Scientist: This site on an RNA-binding protein from an Eisenbacteria bacterium mixes lysines and polar groups with an exposed leucine and a tail carrying proline and tryptophan. How can a two-helix minibinder satisfy both charged and greasy surfaces?

The target sequence is: MRLDLVLNHLCVFKTRSQAGKACDGGRVWVNGEAARASRPVHVGDVIRFRDSLARFEEEIEVLEVPSGPVPKSRAREMFRVLERRRIENPWDE

The 65-residue starting binder is: DPEVEQMLRMLKRRMEFNVDLIAALSEELEEGGEGEEEIEEIIDELEAEVKMLTDMAWFLKRNFQ

Predicted complex (target, then binder):
């Protein structure tokens, strides 16, 4: 399944457009390489991404590949968070 | 510098307002319905403004604090 669809179905991005924009904007990496929206996703892939507001960067491991939309609680079971870090911003201090 | 701090506070208030609005509009998109494309365009504009406000805040911190 395409990376942009997987990211949307796992509720990583709230819309397909946002997921596609993240891929096209170079904010998504799969297994250490910048990935296009059309890249196939497999179980065990490690996906790193930045949120659209550039506040956080997160790395996840795919445990299951969704075949379509799933409830948020189910989506959370389909990946494991490996790391989450805050991106430095000017607003705190 | 009190003036720089006031400017940063004003920028932050605008940024927070836009972030809150983005969150509300994103929730509406997740629920589905008509107007999805128009809502996504509004979100794009709000995100661009947040980026601009963030760049302005960095400029102030780098040059005046």

Colleague: All structures and binding effects here are computed, not measured. Initially, the binder's Glu27 and Glu30 pair with target Lys14, and its Asp44 with target Lys21. Its Val19, Glu47 and Val50 rest against target Leu53, while residues from both helices surround the target's Pro90 and Trp91. Each mutant builds on the current lead and is compared with it.

Scientist: Does L8I+L29K favour or disfavour binding?

Colleague: It is predicted to disfavour it, so the starting design stays. Binder Leu8 grazes target Trp91, and Leu29 lies against target Thr15. The mutant has no reliable placement, though a lysine near target Lys14 could plausibly be repelled.

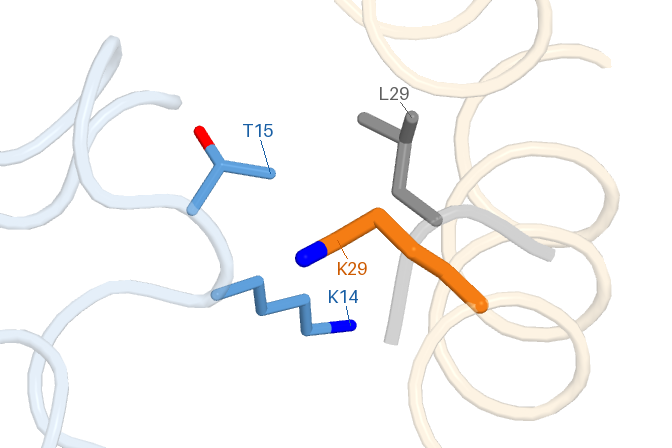
L29K near target Lys14 and Thr15, with the old side chain gray, the new one orange and target residues blue. Each close-up shows one of several predicted models, with close polar atoms joined by dashes; only those that persist from model to model count as bonds in the text.

Scientist: After M15Y+S26L+L29A+E41R, how does the binder compare?

Colleague: It is predicted to bind better and becomes the current lead. Tyr15 takes over methionine's contact with target Trp91, offering an aromatic partner. Leu26 covers target Lys14, as serine does, and also reaches Gln18. Ala29 only brushes target Thr15, and position 41 has no steady contact either way. Nearby, binder Glu40 trades a hydrogen bond to target Ser17 for one to Gln18. Better packing may explain the gain, but no single swap can claim it.

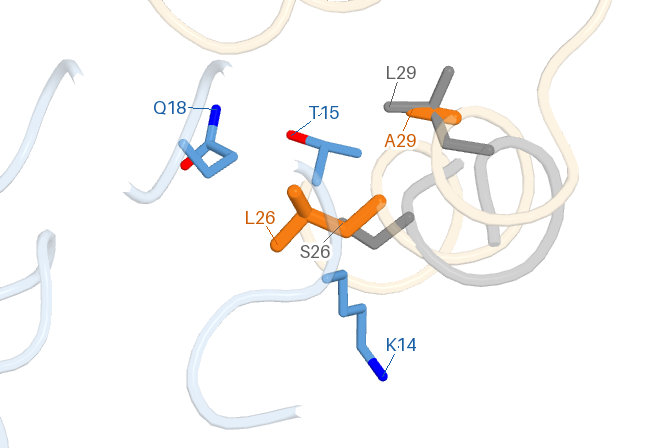
S26L and L29A beside target Lys14, Thr15 and Gln18.

Scientist: Would you rate L11W+E40Y+E47W+A57S positive, negative or null for affinity?

Colleague: Strongly negative in the prediction, with no dependable pose. In the lead, Glu40 hydrogen-bonds to target Thr15 and Gln18, while Glu47 pairs with target Lys21, bonds to Ser52 and touches Leu53. Bulky rings probably cannot replace those carboxylates. The other two swaps also disturb the surroundings of target Trp91.

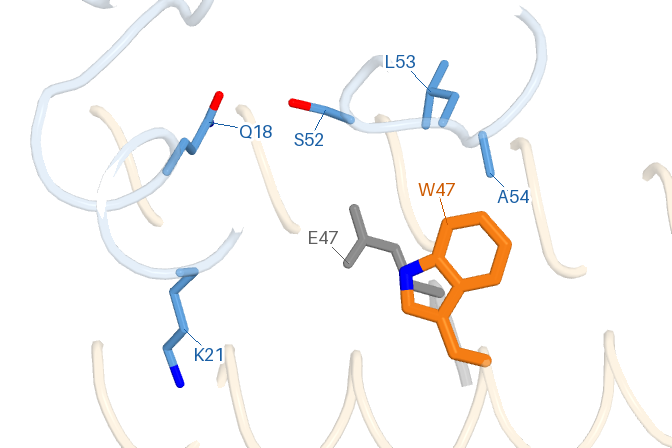
E47W among target Gln18, Lys21, Ser52, Leu53 and Ala54.

Scientist: What is the impact of K12D+T54I?

Colleague: Negative, by prediction. Asp12 still touches target Trp91, and position 54 shifts from target Pro90 to Trp91. Aspartate is shorter than lysine and brings negative charge toward an acidic tail, which may be the cost.

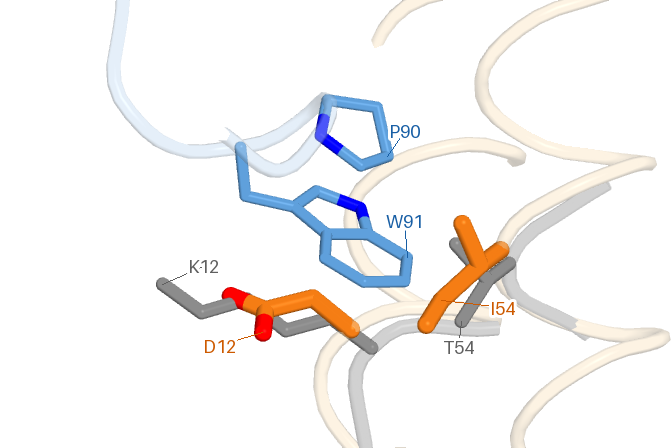
T54I and K12D around target Pro90 and Trp91.

Scientist: Does K12R+E27K+E30Q+A57I improve binding?

Colleague: No, predicted binding is far worse, and the pose is uncertain. Both acids that pair with target Lys14 disappear, one replaced by a like charge. Isoleucine may also crowd the spot where Ala57 meets target Pro90 and Trp91.

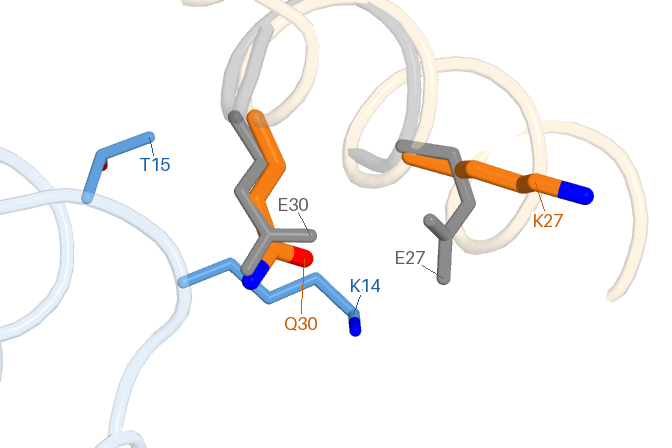
E30Q and E27K near target Lys14 and Thr15, with the mutant laid onto the earlier design's pose.

Scientist: Is K12I+E27F favourable?

Colleague: The model finds it unfavourable. Ile12 keeps the contact with target Trp91, and binder Leu11 and Leu53 join in. But Phe27 hardly reaches target Lys14, where glutamate forms a salt bridge. The extra packing apparently fails to repay what is lost.

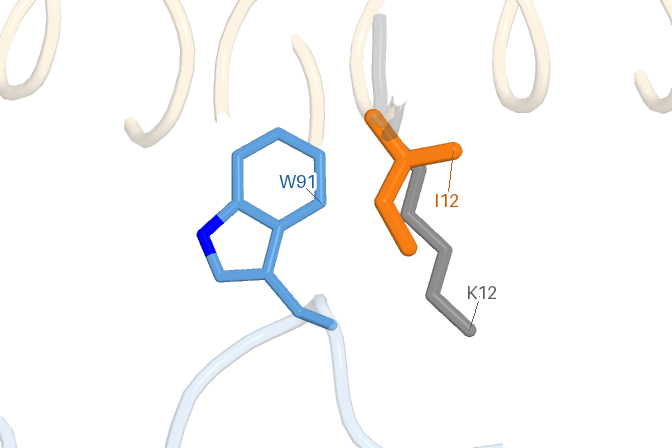
K12I against target Trp91.

Scientist: How does A29T+W58Y compare with the current lead?

Colleague: It is expected to bind much worse and has no trustworthy placement. Binder Trp58 spans target Glu88, Asn89 and Pro90, and tyrosine's smaller ring may cover that stretch poorly. Threonine also adds a branch near target Thr15, so either swap could be responsible.

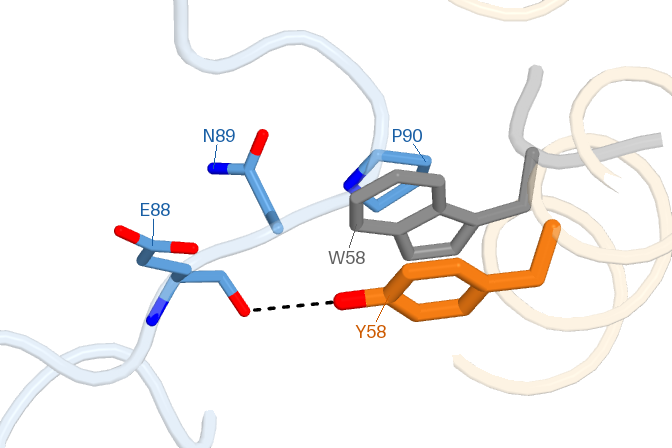
W58Y alongside target Glu88, Asn89 and Pro90.

Scientist: What rating does L8S+L26Y+E40I+K61Q get?

Colleague: Heavily negative for predicted affinity, and the model cannot settle on a complex. Isoleucine cannot make Glu40's side-chain hydrogen bonds. Glutamine drops the charge of Lys61, which bonds to the backbone of target Pro90 and Asp92. Tyrosine may also be too large for Leu26's place against target Lys14 and Gln18.

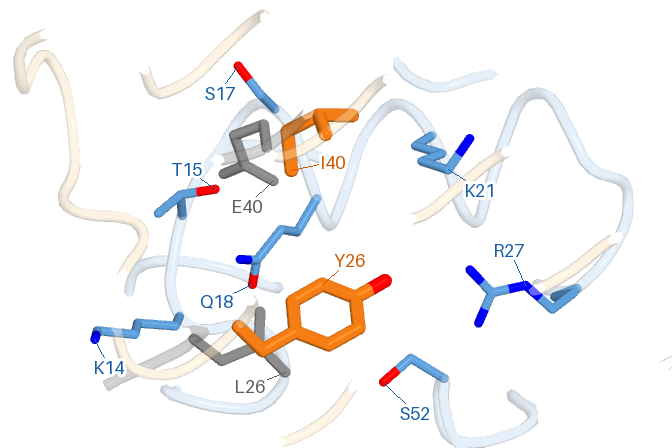
L26Y and E40I facing target Lys14, Thr15, Ser17, Gln18, Lys21, Arg27 and Ser52.

Scientist: How would you describe the effect of L8K+I22K+L26A+E47D?

Colleague: A large computed loss, without a credible pose. Ile22 lies against target Leu53, so lysine puts charge by a greasy patch. Alanine gives up most of Leu26's surface. Aspartate keeps Glu47's charge but may be too short to reach both Lys21 and Ser52 on the target.

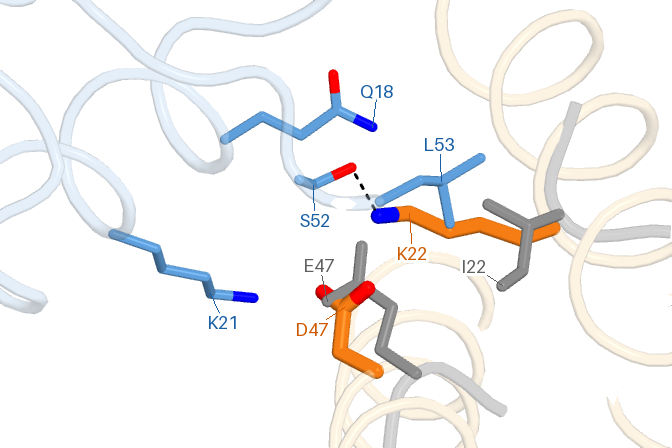
E47D and I22K near target Gln18, Lys21, Ser52 and Leu53.

Scientist: Does E30Y+I43L help?

Colleague: No, it is predicted to hurt badly, leaving the placement unresolved. Binder Glu30 both lies along target Lys14 and pairs with its charge, whereas Ile43 only skims target Gln18 and Lys21. Losing the acid is the more obvious suspect, though leucine could alter the helix packing.

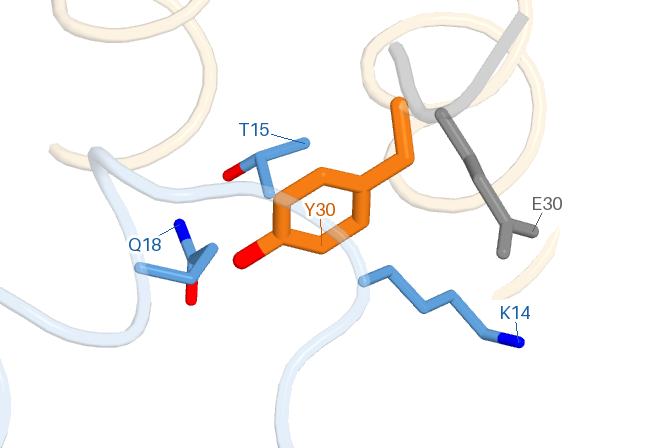
E30Y near target Lys14, Thr15 and Gln18, with the mutant laid onto the earlier design's pose.

Scientist: Which way does E27D+V50A move binding?

Colleague: It favours binding in the model, and both swaps enter the current lead. Asp27 keeps the salt bridge to target Lys14, and Ala50 still touches target Leu53. Binder Val19 and Ile22 ease away from that leucine, while binder Leu11 and Leu53 close on target Trp91. Lys12 replaces Leu8 in bonding to that tryptophan's backbone. The shorter side chains may let the helices settle differently.

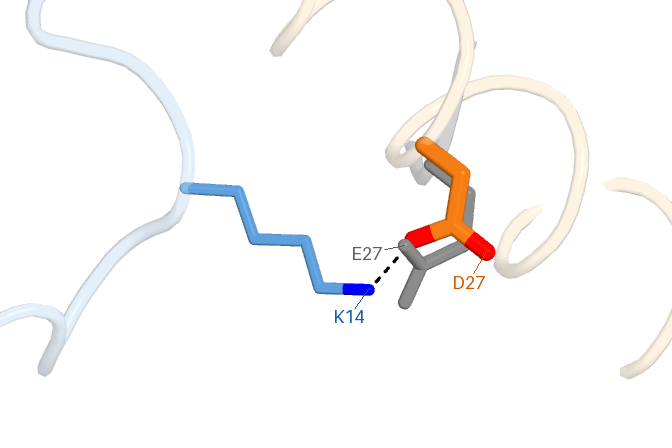
E27D beside target Lys14.

Scientist: How does the binder fare after L8I+A29F+E30Q+K61L?

Colleague: Far worse than the lead, in prediction. Ile8 and Phe29 gain packing on target Trp91 and Thr15, respectively. However, Gln30 lets go of target Lys14, and Leu61 touches target Pro90 without lysine's backbone hydrogen bonds. Added greasy contact seems a poor exchange here.

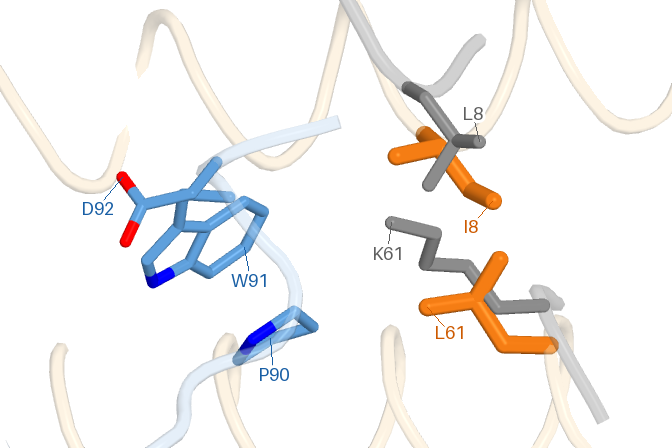
K61L and L8I around target Pro90, Trp91 and Asp92.

Scientist: Is L26V+T54R positive, negative or null?

Colleague: Sharply negative, as computed. Position 26 moves from target Gln18 to Lys14. Arg54 keeps threonine's contact with target Pro90 and adds a hydrogen bond to the backbone of target Leu53. Yet binder Leu11 and Leu53 leave target Trp91, and Lys12 loses its bond there. That loosened grip may outweigh the new bond.

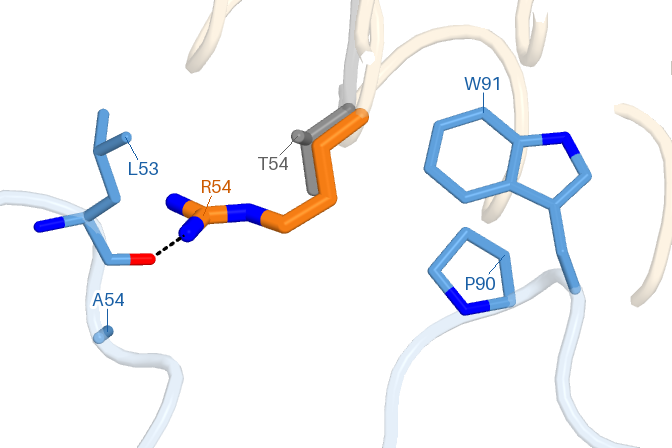
T54R near target Leu53, Ala54, Pro90 and Trp91.

Scientist: What effect does D20A+A24R+A29L+D44S have?

Colleague: A negative one is predicted. Positions 20 and 24 make no steady contact, and Leu29 only brushes the target. Ser44 reduces the salt bridge with target Lys21 to a hydrogen bond, and binder Glu40 loses its bond to target Thr15. These losses may matter more than Glu30's restored salt bridge to target Lys14.

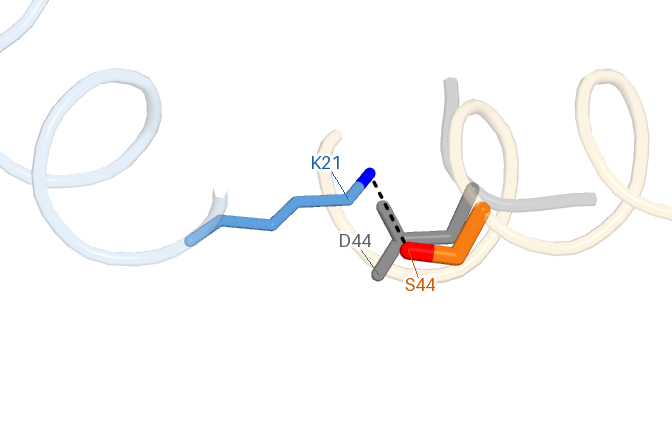
D44S beside target Lys21.

Scientist: Is L11Q+E30F+L53F+W58M an improvement?

Colleague: No, modelled binding drops steeply, and no convincing pose emerges. The swaps alter both binder leucines on target Trp91, remove the broad ring over target Glu88 to Pro90, and take an acid from beside target Lys14. Any of these could contribute.

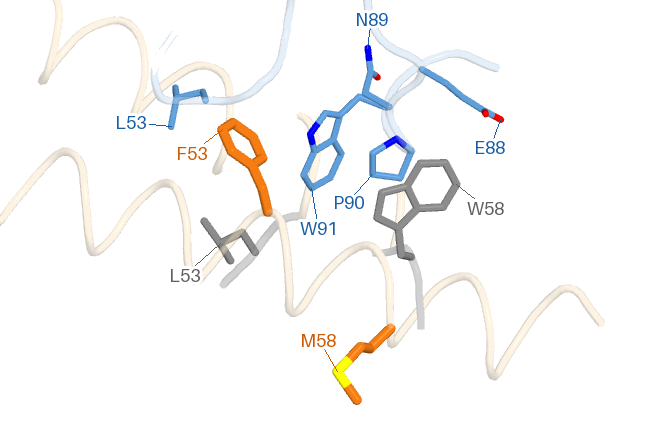
W58M and L53F near target Leu53, Glu88, Asn89, Pro90 and Trp91, with the mutant laid onto the earlier design's pose.

Scientist: Does K12L+Y15F+D27E+D44K work for or against binding?

Colleague: Strongly against, in the prediction, with the arrangement left uncertain. Lys44 puts a positive charge where aspartate pairs with target Lys21, a likely source of repulsion. Around target Trp91, the binder also loses Lys12's amine and Tyr15's hydroxyl. Glu27 merely restores the earlier acid.

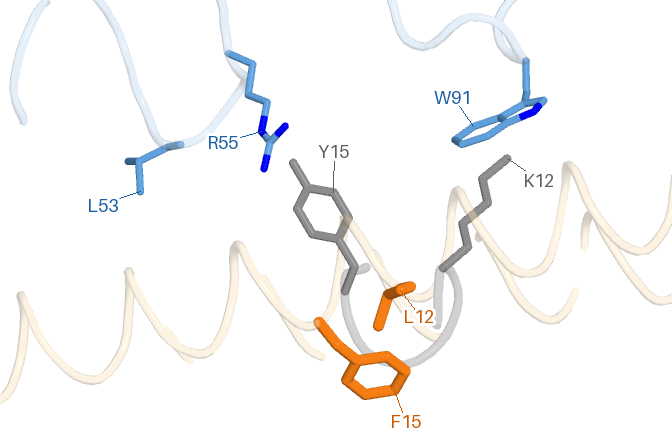
Y15F and K12L near target Leu53, Arg55 and Trp91.

Scientist: Where does D1S+A24R+G35D+D55A stand against the current lead?

Colleague: It is predicted to bind better, so all four swaps carry forward. None of these positions steadily touches the target before or after, so contacts do not explain it. Replacing a helical glycine and aspartate might steady the second helix, but that is conjecture.

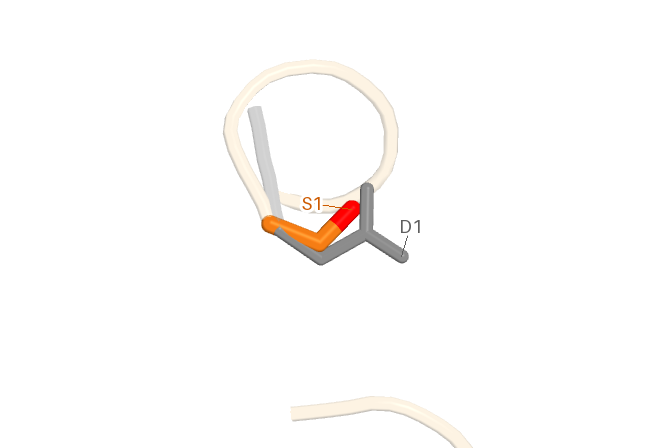
D1S, with no target residue close enough to be drawn.

Scientist: How do you rate I22L+E40R+E47Q+A50P?

Colleague: Very negative for expected affinity, and the pose is unreliable. Glu40's bonds to target Thr15 and Gln18 are put at risk, and glutamine cannot keep Glu47's salt bridge to target Lys21. Proline probably also distorts the helix where Ala50 meets target Leu53.

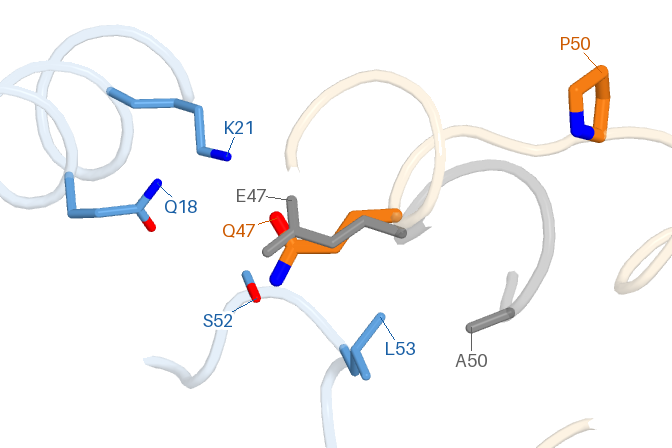
E47Q and A50P near target Gln18, Lys21, Ser52 and Leu53, with the mutant laid onto the earlier design's pose.

Scientist: What does E5D+N18D do to binding?

Colleague: It causes a large predicted loss, with no secure placement. Neither binder Glu5 nor Asn18 steadily touches the target, so the contacts offer no explanation. Aspartate is a poor helix former, and two might weaken the first helix.

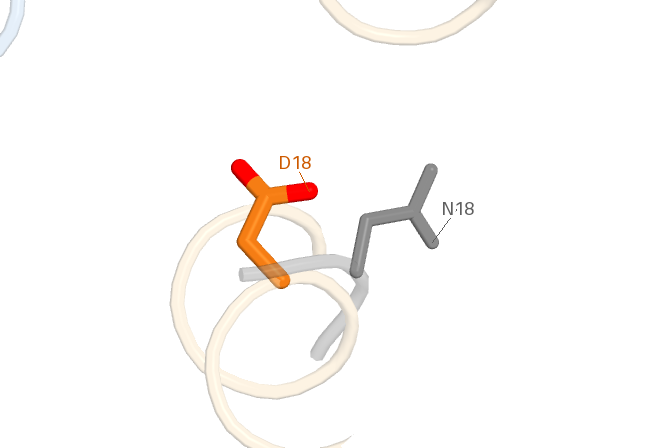
N18D, with the mutant laid onto the earlier design's pose and no target residue close enough to be drawn.

Scientist: Which design comes out best overall?

Colleague: The one combining M15Y+S26L+L29A+E41R, E27D+V50A and D1S+A24R+G35D+D55A. It is predicted to bind far better than the start, with a confidently modelled interface.

Its sequence is: SPEVEQMLRMLKRRYEFNVDLIARLLDEAEEGGEDEEEIERIIDELEAEAKMLTAMAWFLKRNFQ

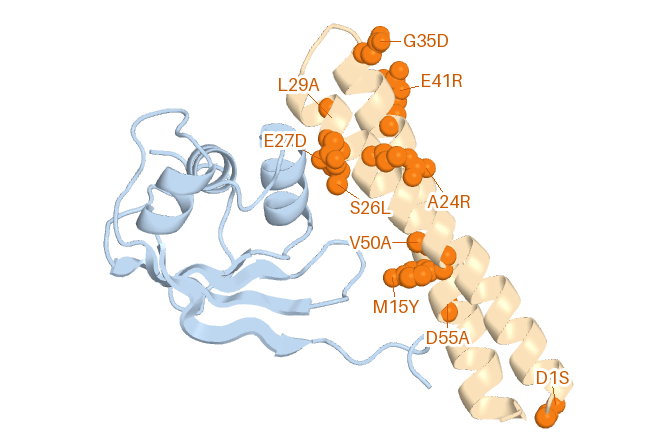
The final complex, with the target pale blue, the binder pale orange and side chains that differ from the start shown as orange spheres.

Scientist: So what does this target want from a binder?

Colleague: The predictions favour acids facing its lysine-bearing polar patch: Asp27 and Glu30 by target Lys14, Asp44 and Glu47 by target Lys21, and Glu40 bonding to target Thr15 and Gln18. They favour modest nonpolar side chains nearby, with Leu26 on target Gln18, Ala50 on target Leu53 and a small residue at 29.

For the target's tail, they favour a snug cradle. The binder's Leu11, Tyr15, Leu53 and Ala57 surround Trp91, while its Thr54 and broad Trp58 cover Pro90. Binder Lys12 and Lys61 add hydrogen bonds to the tail's backbone.

They argue against neutralising or reversing the interface acids, trading those lysines for greasy residues, adding bulk at 54 or 57, and introducing proline mid-helix. Because the swaps always come in groups, the preference at each position remains an inference.